Design review of a nanobody against an actinomycete SRPBCC domain-containing protein

Target sequence: MSDTQQAEVVEGQADTVEVTALLTHDINHVWHVLTTNDGAAAFLGEGATLGSKGEHWRAADGSHGVWRSYHPMEQVRVSWHASEDAPRSIVDLHLAPAGEQTSVTVRHEPVDDSAGMSARWRAALDRIDALAGD

Starting nanobody sequence: QVQLVESGGGLVQAGGSLRLSCAASGFTLSDYDAAWYRQAPGKEREWVAAIEPDGSSTRYADSVKGRFTISRDNAKNTVYLQMNSLKPEDTAVYYCNVWNDGEDSRLPEYWGQGTQVTVSA

The site is a stretch of the target's strands and adjoining loops, rich in basic residues. Nanobody Asp33 and Glu52 form salt bridges with target Lys53, while framework residues Tyr37 and Trp47 meet the target around Gly54. In CDR3, Trp99 lies against target Lys53, Gly54 and Arg68, Asp101 pairs with Lys53, the Gly102 backbone hydrogen-bonds to Arg77, and Glu109 pairs with Arg68 and Arg88.

All structures and effects on binding described here are computed, not measured. Residues are numbered sequentially along each chain, without an antibody numbering scheme. Edits are always in the nanobody, and each mutant is compared with the parent sequence, the best design up to that point.

1. S105D with E109R is predicted to impair binding. The mutant cannot be placed reliably on the target. Ser105 only grazes target Arg77 and Asp92, but nanobody Glu109 holds salt bridges to Arg68 and Arg88. Putting a positive charge beside those arginines is the likelier problem, though the edits are not tested separately.

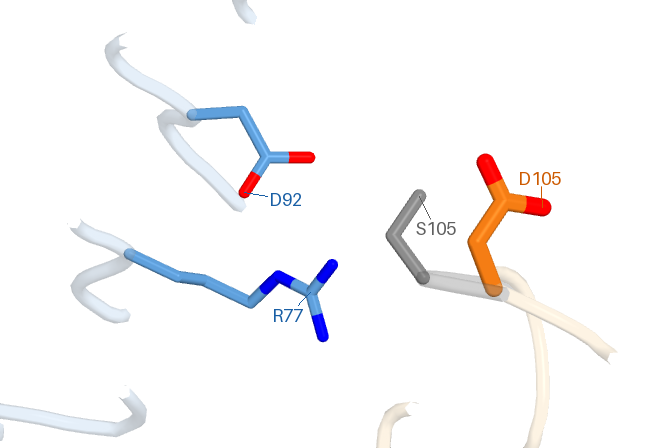
S105D near target Arg77 and Asp92, overlaid on the parent's pose, with the old side chain gray, the new one orange and target residues blue. Dashes in these pictures mark polar contacts in a single prediction; the text counts only contacts that most of the models share.

2. Together, W99F, D101S and E103T are predicted to impair binding. The pose becomes uncertain. Phenylalanine offers less surface than Trp99 to target Lys53, Gly54 and Arg68, and serine cannot keep Asp101's salt bridge to Lys53. Either could matter more than the loss of Glu103, which hardly reaches target Arg77.

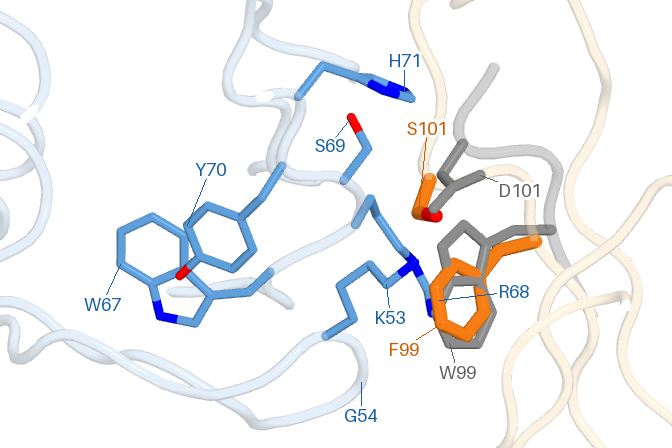
W99F and D101S overlaid on the parent's pose, beside target Lys53, Gly54, Arg68 and Ser69.

3. R106F with L107F is predicted to improve binding greatly. Leu107 has no lasting contact, whereas Phe107 rests against target Arg68, Arg77 and Ile90. An aromatic ring suits such a patch, since it can lie along flat arginine groups and cover a hydrophobic side chain. Nanobody Asp101 also trades its Lys53 salt bridge for hydrogen bonds to target Ser69 and His71. Position 106 stays off the target, so Phe107 is the more plausible contributor. Both edits enter the parent sequence.

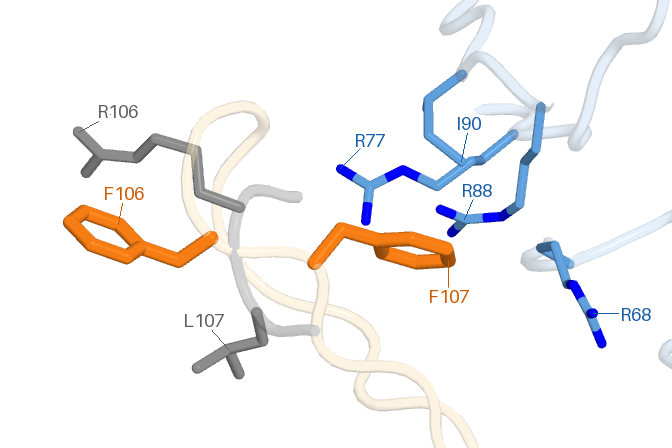
L107F and R106F, with target Arg68, Arg77, Arg88 and Ile90.

4. On its own, D101E is predicted to impair binding severely. In the parent, Asp101 hydrogen-bonds to target Ser69 and His71 and forms a salt bridge with Arg77; the mutant has no dependable pose. Glutamate keeps the charge but is one methylene longer, suggesting that this polar network needs a carboxylate at just the right reach.

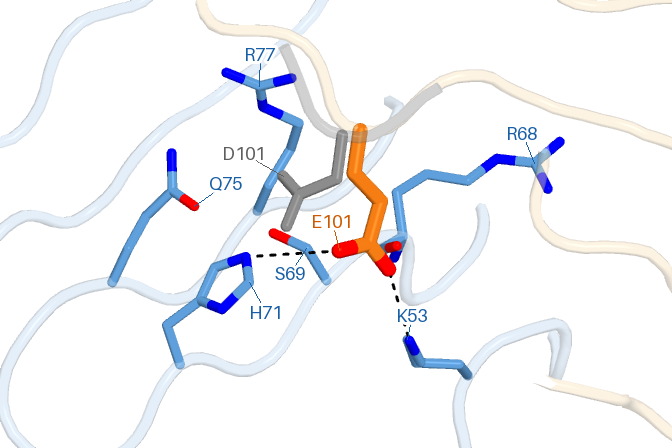
D101E among target Lys53, Ser69, His71 and Arg77.

5. The combination of D33M, D104N and F107M is predicted to impair binding. Met33 still touches target Lys53 but cannot form the salt bridge. Met107 keeps only Arg77 of the patch that phenylalanine covers. Asn104 gains a backbone hydrogen bond to Arg77, and nanobody Asp101 turns back toward Lys53, giving up its side-chain bonds to Ser69 and His71. The lost charge pair and ring probably outweigh the gains.

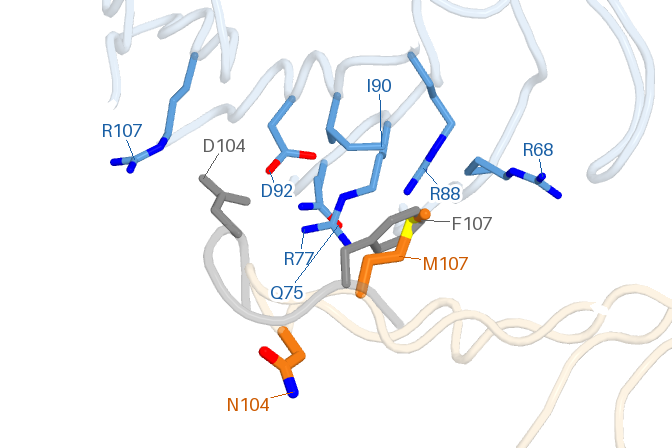
F107M and D104N, with target Arg68, Arg77, Ile90 and Arg107.

6. A large impairment of binding is predicted for D101S with D104N. No trustworthy pose emerges. Serine is shorter than Asp101 and has no charge to offer target Arg77. Asp104 only brushes target Arg107, and mutant 5 retains a pose with Asn104, so suspicion falls mainly on position 101.

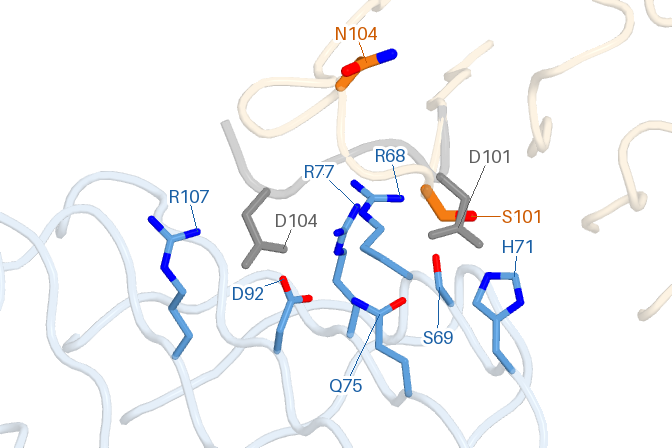
D101S and D104N overlaid on the parent's pose, near target Ser69, His71, Arg77 and Arg107.

7. D104M is predicted to improve binding. Where aspartate scarcely meets target Arg107, methionine settles across target Ile90, Val91, Asp92, Arg107, His108 and Glu109. A long, flexible, nonpolar side chain can follow this strand surface, and removing a negative charge near the target's Asp92 and Glu109 may help too. Met104 joins the parent sequence.

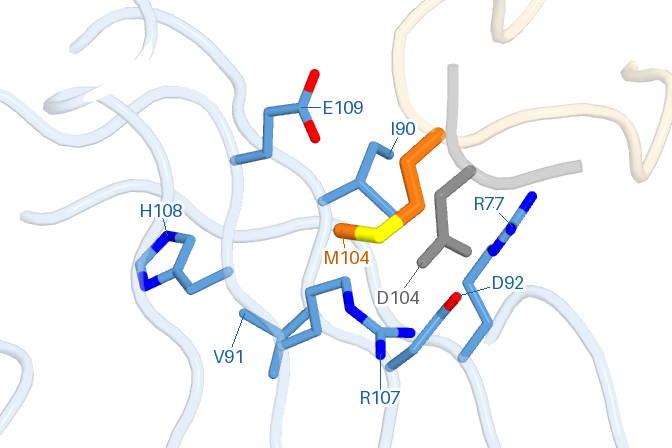
D104M with target Ile90, Val91, Asp92, Arg107, His108 and Glu109.

8. G102L with E103W is predicted to impair binding sharply. The backbone hydrogen bond from Gly102 to target Arg77 disappears, and both new side chains only skim that arginine. Nanobody Asp101 loses its Arg77 salt bridge, and Met104 comes away from target Ile90. Glycine may allow a loop shape that bulkier residues disturb, although Trp103 could share the blame.

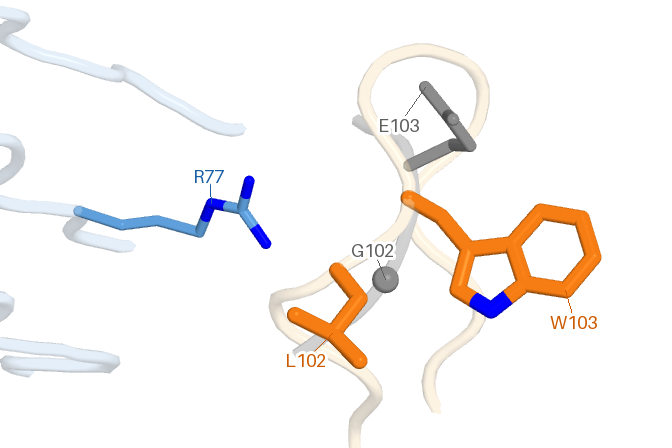
E103W and G102L beside target Arg77.

9. The single edit P108E is predicted to impair binding. Neither residue has a persistent contact with the target, so the effect seems indirect. Nanobody Met104 and Phe106 gain backbone hydrogen bonds to target Arg77, while Asp101 loses its bond to His71 and Trp47 leaves Ser52. Removing proline may reshape CDR3 unfavorably in this sequence.

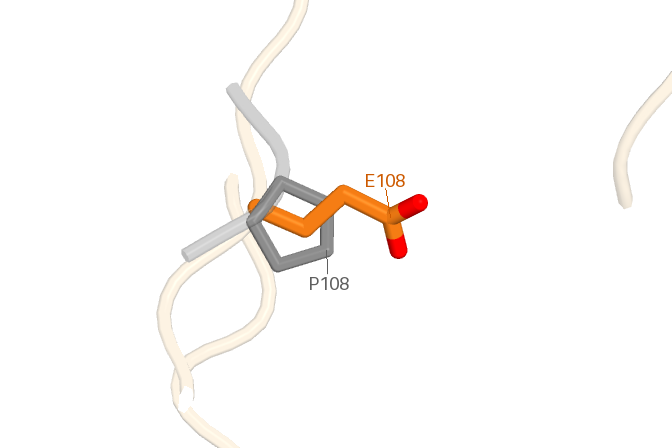
P108E, with no target residue close enough to be drawn.

10. Making D101Q, G102N and E103D together is predicted to impair binding heavily. The pose shifts. Gln101 touches target Ser69 and His71 without aspartate's hydrogen bonds or its Arg77 salt bridge, and Asn102 loses the backbone bond to Arg77. Asp103 remains marginal, while Met104 slips off target Ile90, Arg107 and Glu109. The polar contacts at 101 and 102 appear to position the rest of the loop.

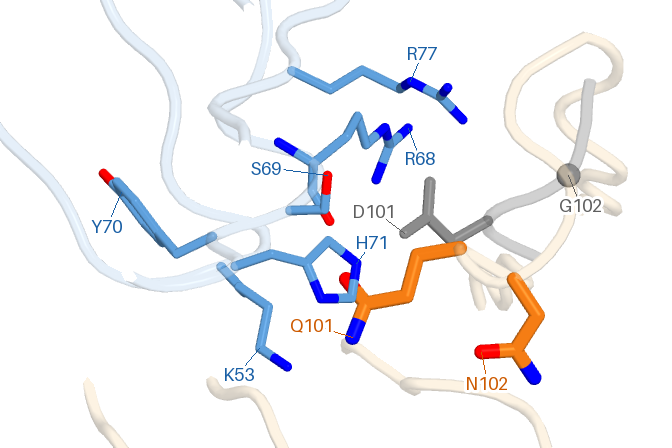
D101Q and G102N, with target Ser69, His71 and Arg77.

11. F107L with E109D is predicted to impair binding greatly. The mutant's placement is unreliable. Leucine lacks the ring that the parent's Phe107 sets against target Arg68, Arg77, Arg88 and Ile90, and aspartate may be too short to pair with both Arg68 and Arg88. Conservative as the edits look, both alter the same arginine cluster, and their effects cannot be separated.

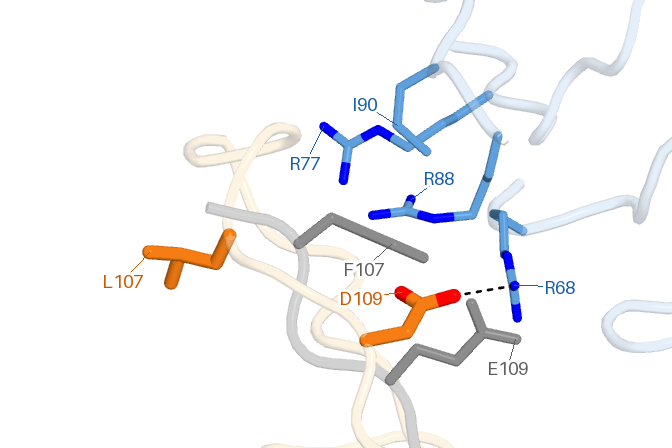
F107L and E109D near target Arg68, Arg77, Arg88 and Ile90.

12. For S105G, the prediction is impaired binding. Serine and glycine alike make only a faint contact with target Glu109, so the contacts do not explain the result. Added loop flexibility is one possibility.

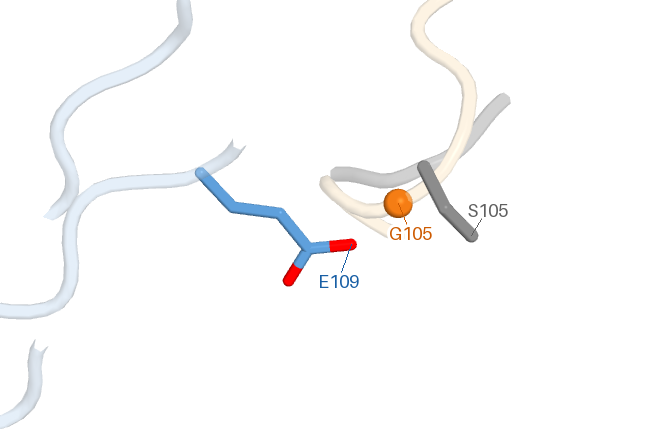
S105G near target Glu109.

13. G102W with M104L is predicted to impair binding severely. Trp102 gives up the backbone bond to target Arg77 and only grazes His71, and nanobody Asp101 again loses its salt bridge. Leu104 makes a backbone bond to Arg77 but none of methionine's contacts with the strands. Its shorter, branched side chain may fit poorly, or Trp102 may displace the loop.

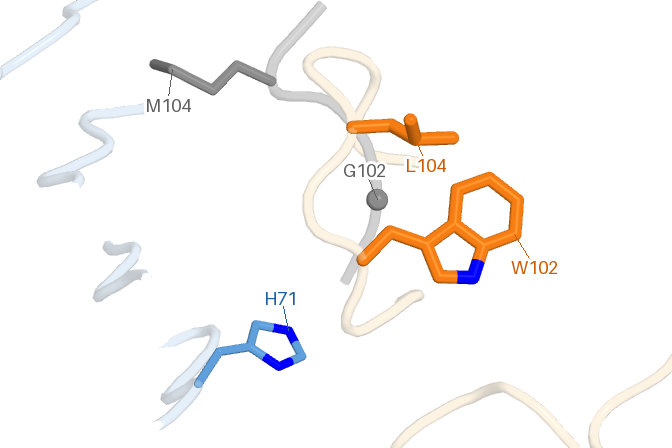
M104L and G102W with target His71, the parent overlaid on the mutant's pose.

14. R59K, F107Y and E109Y together are predicted to impair binding substantially. The pose is no longer well defined. Tyr109 cannot form salt bridges with target Arg68 and Arg88, and Tyr107 adds a hydroxyl to a ring that sits near Ile90. Either seems more disruptive than exchanging basic residues at position 59, beside target Ser52.

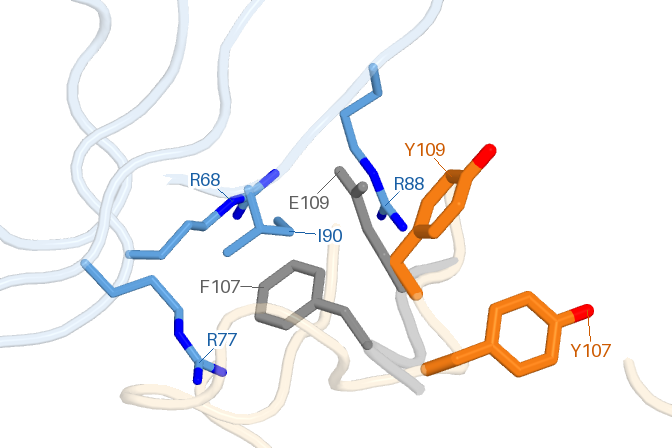
E109Y and F107Y overlaid on the parent's pose, with target Arg68, Arg77, Arg88 and Ile90.

15. R59K with S105T is predicted to leave binding essentially unchanged. Lys59 rests on target Ser52 just as arginine does, which suggests it is not the main trouble in mutant 14. Thr105 gains a hydrogen bond to target Glu109 with no evident net benefit. The parent sequence stays as it is.

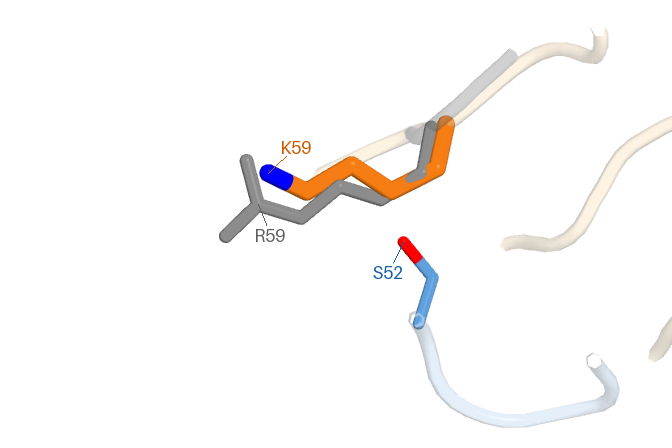
R59K beside target Ser52.

16. R59K, F106R and P108E together are predicted to improve binding greatly. Lys59 keeps the contact with target Ser52, and positions 106 and 108 remain off the target. Nanobody Trp47 gains a hydrogen bond to the Lys53 backbone, while Tyr37 leaves target His56, Asp101 loses its bond to Ser69 and Phe107 leaves Arg77. These changes do not readily explain the gain. Since P108E alone is unfavorable, context seems to matter: the restored Arg106 might complement Glu108 and steady the loop, but no mutant isolates this. All three edits are kept.

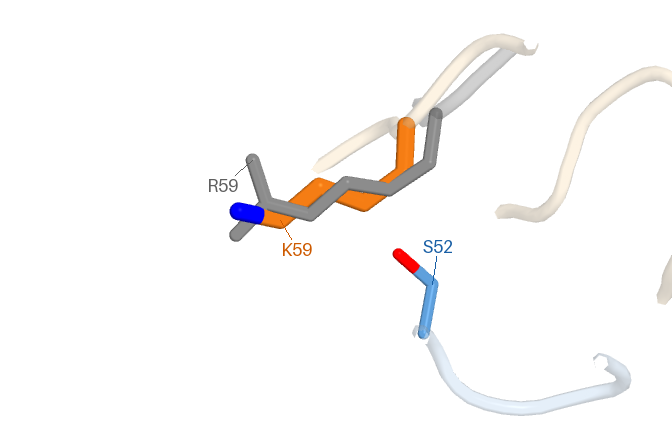
R59K next to target Ser52.

Mutant 16 is the best design overall and is predicted to bind far better than the starting nanobody, with a confidently modelled interface. Its net edits are R59K, D104M, L107F and P108E, position 106 having returned to arginine.

Final nanobody sequence: QVQLVESGGGLVQAGGSLRLSCAASGFTLSDYDAAWYRQAPGKEREWVAAIEPDGSSTKYADSVKGRFTISRDNAKNTVYLQMNSLKPEDTAVYYCNVWNDGEMSRFEEYWGQGTQVTVSA

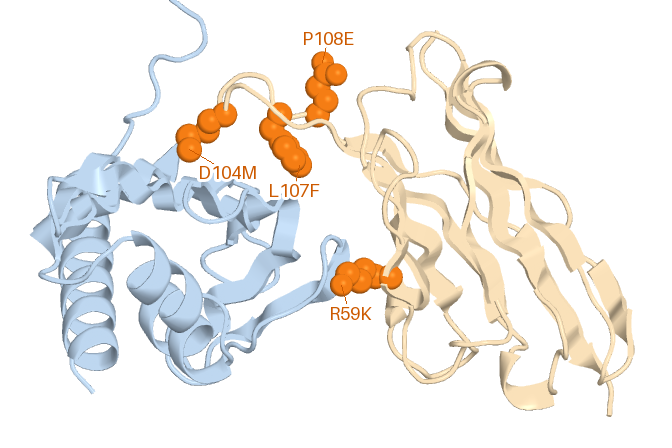
The final complex, with the target pale blue, the nanobody pale orange and the side chains that differ from the start as orange spheres.

The predictions favor a binder that meets this target's basic residues with well-placed acids and covers the neighboring strand surface with nonpolar side chains. In CDR3, that means aspartate at 101 for target His71 and Arg77, glycine at 102 for the backbone bond to Arg77, and glutamate at 109 for Arg68 and Arg88. Methionine at 104 covers the strands around target Ile90 and Arg107, and phenylalanine at 107 covers Arg68, Arg88 and Ile90. The evidence is cleanest for Asp101 and Met104, which are tested through single edits.

The favored design also retains Trp99 against target Lys53, Gly54 and Arg68, along with Asp33 and Glu52 paired to Lys53. Nanobody Tyr37, Trp47 and Asn97 contribute hydrogen bonds but are never varied, and position 59 appears to accept lysine or arginine.

The predictions argue against lengthening or neutralizing Asp101, adding a side chain at 102, putting glycine at 105, or replacing Phe107 or the nanobody's Glu109, even with close relatives, though most of these edits are seen only in combination. Positions 106 and 108 are best judged together, because residues that stay clear of the target can still change predicted binding.